Mutating a nanobody against a DUF2249 protein

The target, a DUF2249 domain-containing protein from Oxalobacteraceae: MRTSTPADDPLQWPATLLDVGGLEAPEPMVRILEALDTLPERGSLRVLIDREPHPLYRVLERYEFRHRTCPTGDGRYELLIWQVPLSSAA

The starting nanobody: QVQLVESGGGLVQAGGSLRLSCAASRSDFHLAVMGWYRQAPGKQRELVADILGGIRKRYADSVKGRFTIARDNAKNTAYLQMNSLKPEDTAVYYCNADILGHDDRELWGQGTQVTVSS

Modelled complex:
């Protein structure tokens, strides 16, 4: 069923690509958090990462980010992160 | 061994201002979320404010518009500017931070007393 507009679909928002594969801890998490700090309204962050980043999920929930994590076909993970706009609360 | 060192507490008249600082004792760690909690006698510890990297911030409803959190990542230091202080802001304020990259660990400061007299 159709929602309000295509601009409300995070899959259609501009995506910043961040590939943190091959980096040693804690660098993948550091880079993800830096990107999230400046993520624009109606922007999304697409992350390629070697392991599922379970410690990140607590931080995402604290700051009301939503996410979708999917394994890739090559043993890595793709993580899409976005934030629910405040306008949806009113 | 990393420790959080708080400063800036004290006694102030209602309506006054204080600025808290919280610094990591070492600079070779990445601290993710930094922030303050407070605890008044007989009450549960509550979140006051926290900050992600320098831009994204959260505030308790009771302090919005009066308190401002910021951080200086070069110094691994967070600041809490507390304006328009009220007697109900009286509490011990504890700095808190998350260390990234190994264990999911929290660090806590020793606490600094803020007393707001009427």
């Amino acid at each position: 069923m159709r929602t309000s507009t295509p601009a409300d679909d995070p899959l259609q928002w501009p995506a910043t690509l961040l590939d943190v594969g091959g980096l040693e801890a804690p660098e993948p998490m550091v880079r993800i958090l830096e990107a999230l700090d400046t993520l624009p309204e109606r922007g999304s962050l697409r992350v390629l990462i070697d392991r599922e980043p379970h410690p990140l999920y607590r931080v995402l929930e604290r700051y009301e980010f939503r996410h979708r994590t999917c394994p890739t076909g090559d043993g890595r993970y793709e993580l899409l992160i976005w934030q629910v706009p405040l306008s949806s609360a009113a | 061994q990393v420790q959080l060192v708080e400063s800036g507490g004290g006694l102030v008249q209602a309506g006054g201002s204080l600025r808290l600082s919280c610094a990591a004792s070492r600079s070779d760690f990445h601290l993710a979320v930094m922030g303050w909690y407070r605890q008044a006698p007989g009450k549960q510890r509550e979140l006051v404010a926290d900050i992600l990297g320098g831009i994204r911030k959260r505030y308790a409803d009771s302090v919005k518009g009066r308190f401002t959190i910021a951080r200086d990542n070069a110094k691994n230091t967070a600041y809490l500017q507390m304006n328009s202080l009220k007697p109900e802001d009286t509490a011990v304020y504890y700095c808190n931070a998350d260390i990234l990259g190994h264990d999911d660990r929290e660090l806590w400061g020793q606490g600094t007393q803020v007393t707001v007299s009427s």

The site is mostly helical, with one stretch of the target running from Met29 to Asp37 and another from Pro55 to Tyr63. All three of the nanobody's binding loops, CDR1 to CDR3, reach it. Every structure and change in binding here comes from computation, not experiment. Residues are numbered sequentially along each chain, not by an antibody scheme. Mutations are always in the nanobody, and each mutant is made from and compared with the reference, the best design so far.

1. What does G101P do in CDR3? It is expected to make little difference, so the reference stands. Proline, like the glycine it replaces, only brushes the target's Ala25 and Pro26.

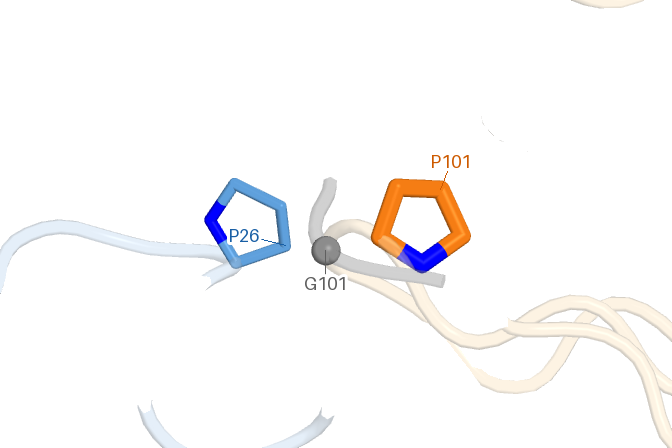
G101P beside the target's Pro26, with the old side chain in gray, the new one in orange and target residues in blue. In every panel, a dashed line is a polar contact in that particular model; the text goes by what most predictions agree on, which may be fewer bonds.

2. How do D50S and K57Y in CDR2 fare together with D98S in CDR3? They are expected to hurt. Ser50 keeps a hydrogen bond to the target's Tyr63 but loses the aspartate's packing there and its salt bridge to Arg62. Ser98 gives up bridges to the target's Arg58 and Arg62, and Tyr57 finds no steady contact. Removing two acids that face arginines is a likely cause, though no single mutation can be blamed.

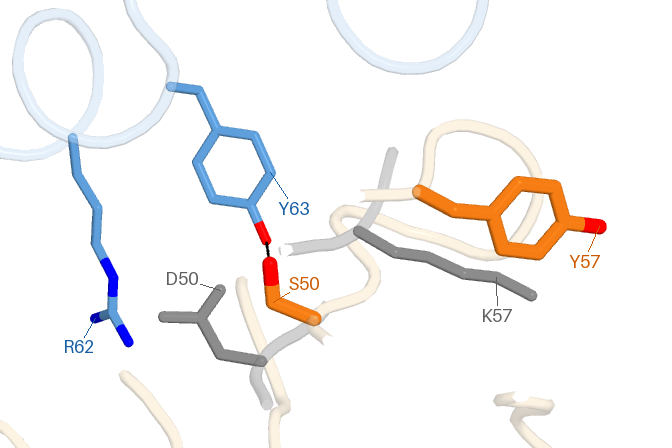
D50S and K57Y with the target's Arg62 and Tyr63.

3. Does H102E in CDR3 alter binding? No real change is expected, and the mutation is left out. Neither side chain holds a steady contact with the target, so the added charge apparently has no partner.

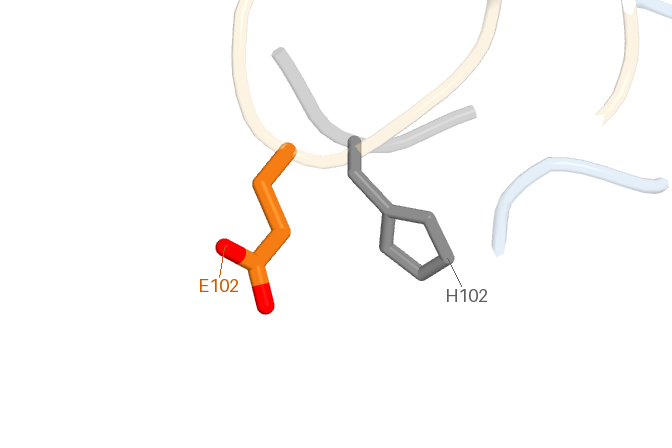
H102E, with no target residue close enough to be drawn.

4. What follows from D50E, G54H and K57R, all in CDR2? This mutant is expected to hurt binding badly. In the reference, Asp50 engages the target's Arg62 and Tyr63, the Gly54 backbone bonds to Asp37, and Lys57 grazes Tyr63. The mutant cannot be placed reliably on the target, so there are no new contacts to explain the loss.

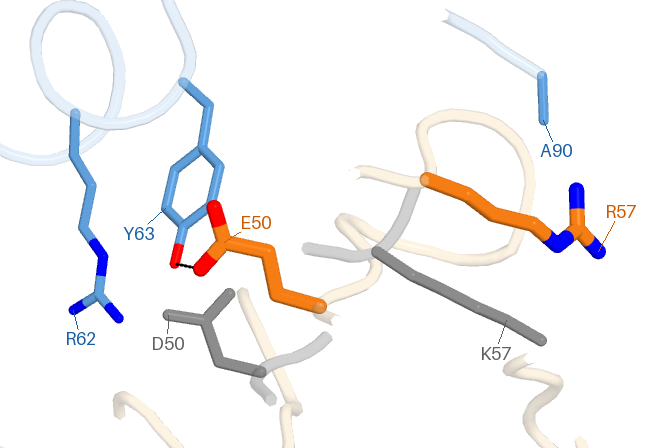
D50E and K57R with the target's Arg62, Tyr63 and Ala90.

5. What about D98E in CDR3? It is expected to help, and this mutant becomes the reference. Glu98 bridges the same target residues as the aspartate, Arg58 and Arg62, and its extra methylene may let it reach them more comfortably. The contacts alone do not explain the gain: the nanobody's Asp50 loses its bridge to Arg62, and CDR2 loses backbone hydrogen bonds to Tyr63 and Asp37.

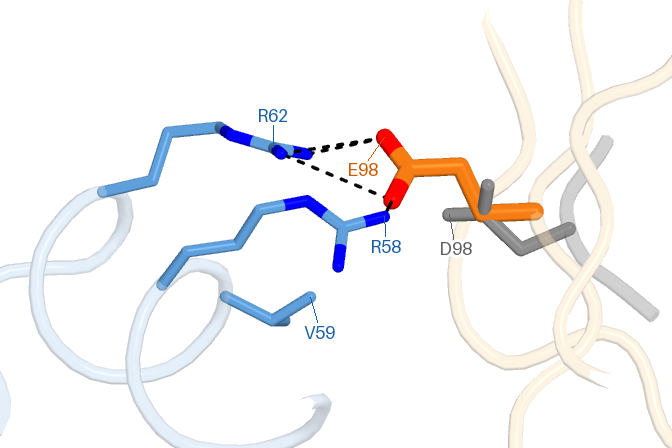
D98E with the target's Arg58, Val59 and Arg62.

6. The nanobody has an Arg58 of its own, in CDR2; what does R58Y do? The swap is expected to hurt. Despite lying near a like charge, the arginine packs against the target's Arg62 and Tyr63, whereas tyrosine only grazes Tyr63. Asp50 regains its bridge to Arg62, but the nanobody's Leu52 and Leu100 lose contact with the target's Val59 and Leu56, respectively. Packing seems to count for more here than relief of charge repulsion.

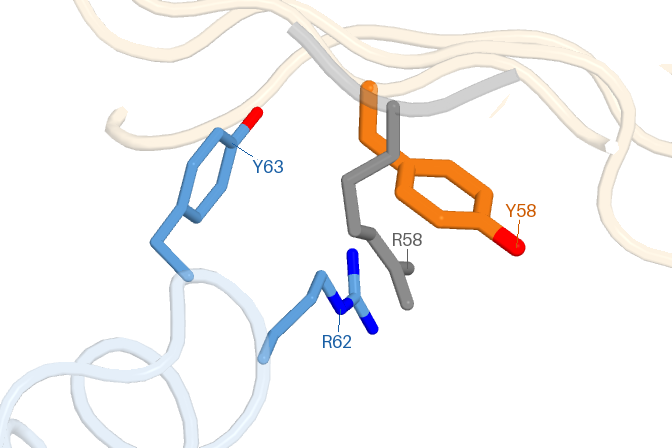
R58Y with the target's Arg62 and Tyr63.

7. How does a mutant with I55K and R56I in CDR2 and L100I in CDR3 compare? The combination is expected to help, and all three mutations enter the reference. Lys55 still packs on the target's Asp37 and adds a backbone hydrogen bond to it. Ile56 gives up the arginine's hydrogen bonds to Gln83 and the backbone of Leu36 and Leu39, but packs on Leu36 and Tyr63 as well as Phe65. Ile100 keeps the target's Pro55 and trades Met29 and Leu56 for Val59. A branched, nonpolar residue at 56 plausibly suits its hydrophobic neighbors, but the credit cannot be divided.

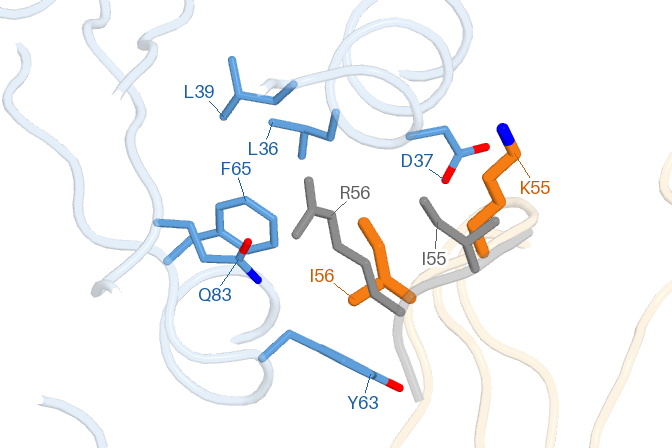
R56I and I55K with the target's Leu36, Asp37, Leu39, Tyr63, Phe65 and Gln83.

8. What does D50E do on its own? It is expected to hurt, so Asp50 stays. Glutamate keeps the hydrogen bond and packing with the target's Tyr63 and even adds a salt bridge to Arg62. The contacts therefore do not account for the loss; perhaps the longer side chain fits awkwardly.

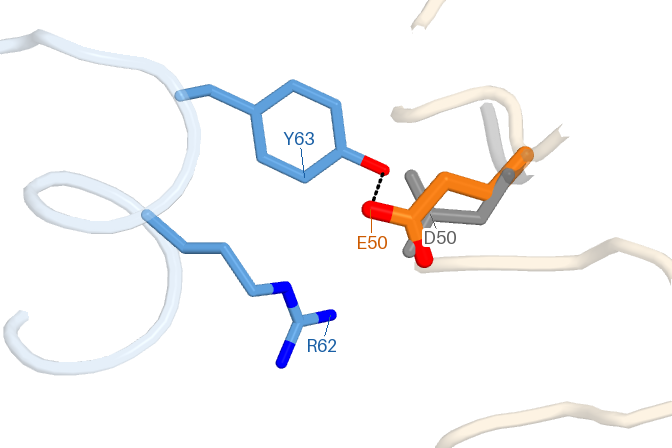
D50E with the target's Arg62 and Tyr63.

9. What comes of V33W in CDR1 with K55H and R58Q in CDR2? Together they are expected to hurt. Trp33 adds packing on the target's Arg62, and His55 adds a hydrogen bond to Asp37. However, Gln58 no longer packs on Arg62, and the salt bridge to that arginine passes from Glu98 to Asp50. This rearrangement may be the cost, though none of the mutations is isolated.

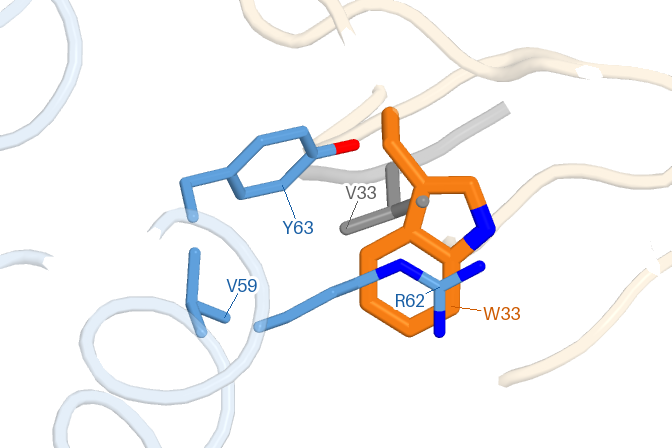
V33W with the target's Val59, Arg62 and Tyr63.

10. What is the effect of L52H in CDR2? It is expected to hurt severely. Leu52 sits against the target's Leu33, Val59 and Tyr63, and with histidine there no dependable binding arrangement emerges. A polar ring is probably a poor match for this hydrophobic patch between the helices.

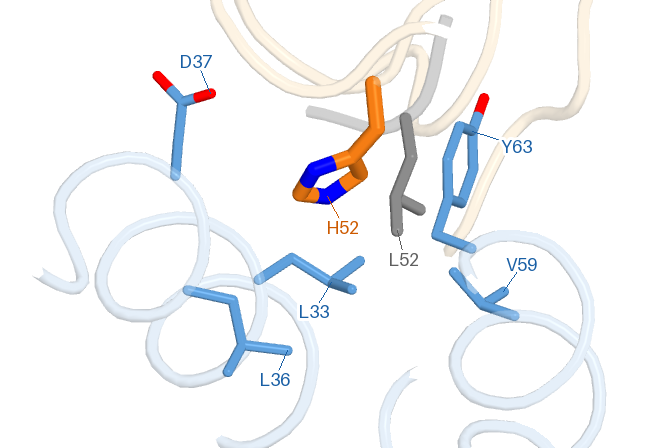
L52H with the target's Leu33, Leu36, Asp37, Val59 and Tyr63.

11. How does G101T fare in CDR3? Predicted binding stays about level, and Gly101 is retained. Glycine skims the target's Ala25, Pro26 and Met29, while threonine skims Pro55. Some extra packing appears elsewhere, without evident benefit. As with proline, the position seems too peripheral to matter much.

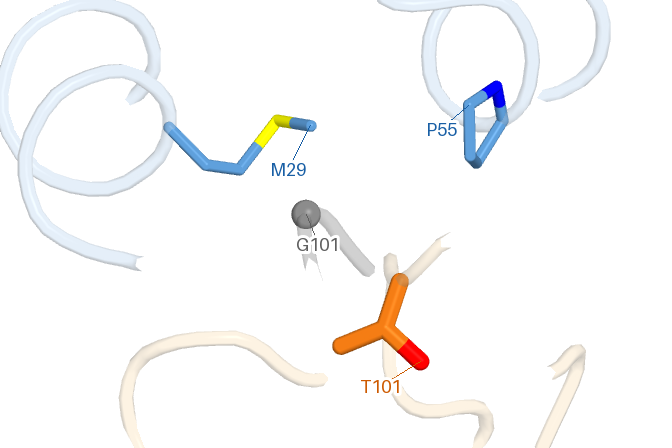
G101T with the target's Met29 and Pro55.

12. What happens when D50S in CDR2 joins I100W and D104W in CDR3? The set is expected to hurt a great deal. Trp100 spreads over the target's Met29, Leu33, Leu56 and Val59, and Trp104 reaches Pro55, which Ile100 had covered. Ser50 keeps its hydrogen bond to Tyr63 but no longer packs there. That loss or the bulk of two tryptophans could be responsible; either way, more contacts need not mean a better fit.

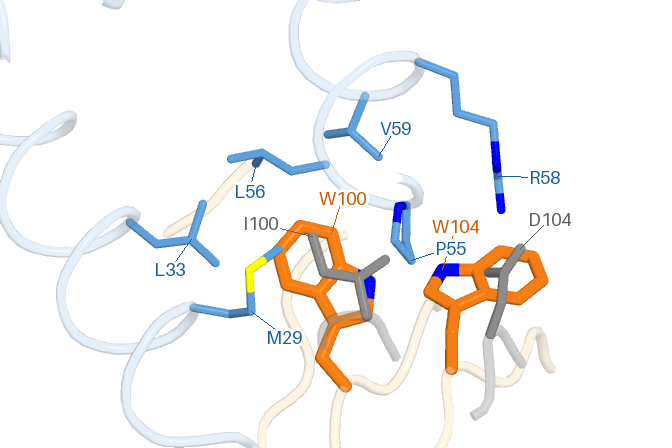
I100W and D104W with the target's Met29, Leu33, Pro55, Leu56, Arg58 and Val59.

13. What does E98V do in CDR3? Valine is expected to hurt, so Glu98 remains. The salt bridge to the target's Arg62 disappears, leaving only glancing contact with Val59 and Arg62. This single mutation suggests that the position needs a negative charge.

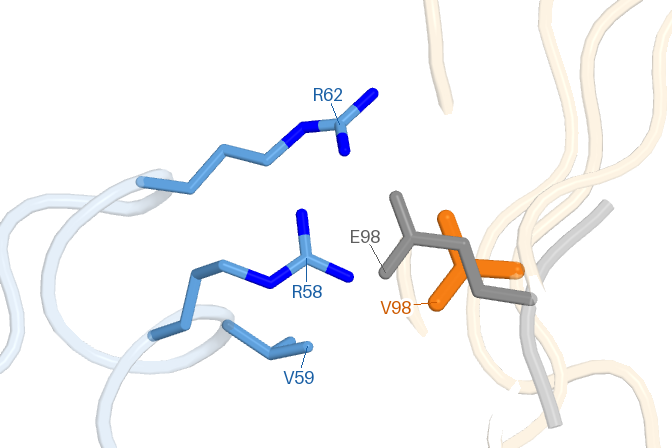
E98V with the target's Arg58, Val59 and Arg62.

14. And G54L in CDR2? It is expected to help, making this mutant the reference. Leu54 keeps the backbone hydrogen bond to the target's Asp37 and gains no contact of its own. Instead, Leu31 in the nanobody's CDR1 now packs on the target's Pro26, Met29 and Val30. The benefit may be indirect, with a less flexible CDR2 changing how the nanobody sits.

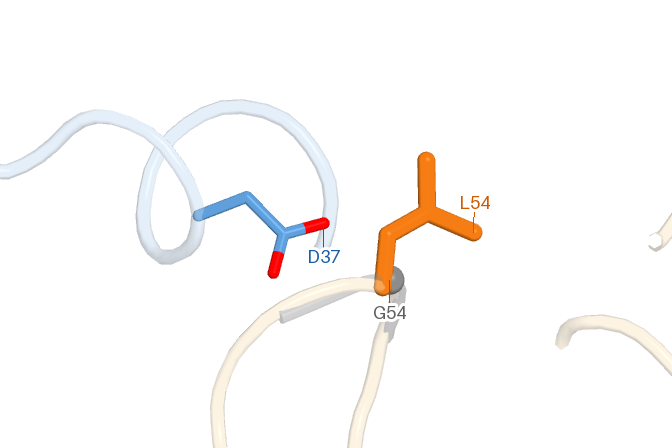
G54L with the target's Asp37.

15. What does H102E do in this background? The expected effect is neutral, and His102 stays. Both side chains only graze the target's Pro55, which offers no charge to pair with.

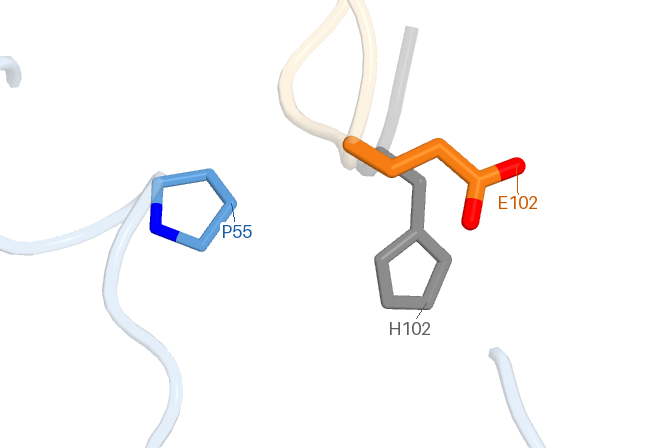
H102E with the target's Pro55.

16. How does R58Y in CDR2 compare with the present reference? Here it is expected to hurt greatly. Tyr58 packs on the target's Tyr63 but not on Arg62, which again forms a bridge with Asp50. The nanobody's Leu31 also loses Pro26 and Met29, and Ile100 loses Pro55. The arginine appears to help seat the whole interface.

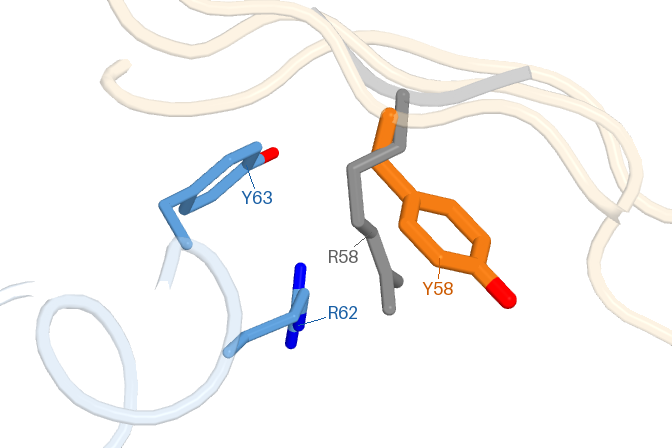
R58Y with the target's Arg62 and Tyr63.

The best design is mutant 14, which carries G54L, I55K, R56I, D98E and L100I. Its modelled interface is confident, and it is predicted to bind far better than the starting nanobody.

Its sequence: QVQLVESGGGLVQAGGSLRLSCAASRSDFHLAVMGWYRQAPGKQRELVADILGLKIKRYADSVKGRFTIARDNAKNTAYLQMNSLKPEDTAVYYCNAEIIGHDDRELWGQGTQVTVSS

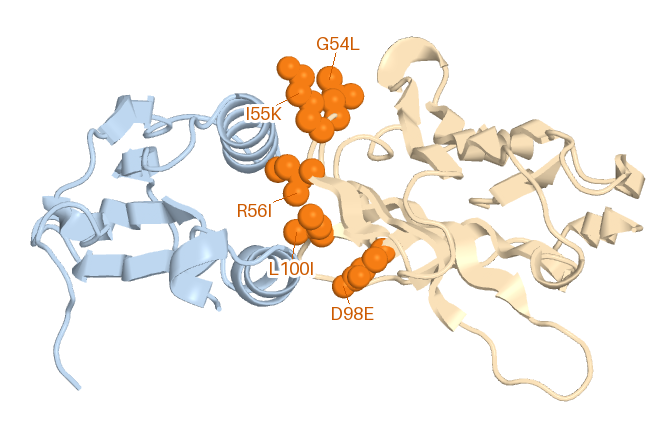
The final complex, with the target in pale blue, the nanobody in pale orange and side chains that differ from the start as orange spheres.

For this target, the predictions favor aliphatic side chains over the hydrophobic face. The nanobody's Leu52 covers the target's Leu33, Val59 and Tyr63, and Leu31 covers Pro26, Met29 and Val30. Ile56 lies on Leu36, Tyr63 and Phe65, and Ile100 on Met29, Leu33, Pro55 and Val59, although these two were only tested within a group. Leucine is preferred to glycine at nanobody position 54, whose backbone, like that of Lys55, bonds to the target's Asp37.

At the charged edge, the predictions favor glutamate at nanobody position 98 to pair with the target's Arg58 and Arg62, with Asp104 also bridging that Arg58. They favor aspartate at 50 against the target's Tyr63, and arginine at 58 to pack on Arg62 and Tyr63. Nanobody positions 101 and 102 seem to offer little. The choices to avoid are histidine at 52, tyrosine at 58, glutamate at 50 and valine at 98, while serine at 50 and added tryptophans are suspect, having appeared only in combinations expected to hurt.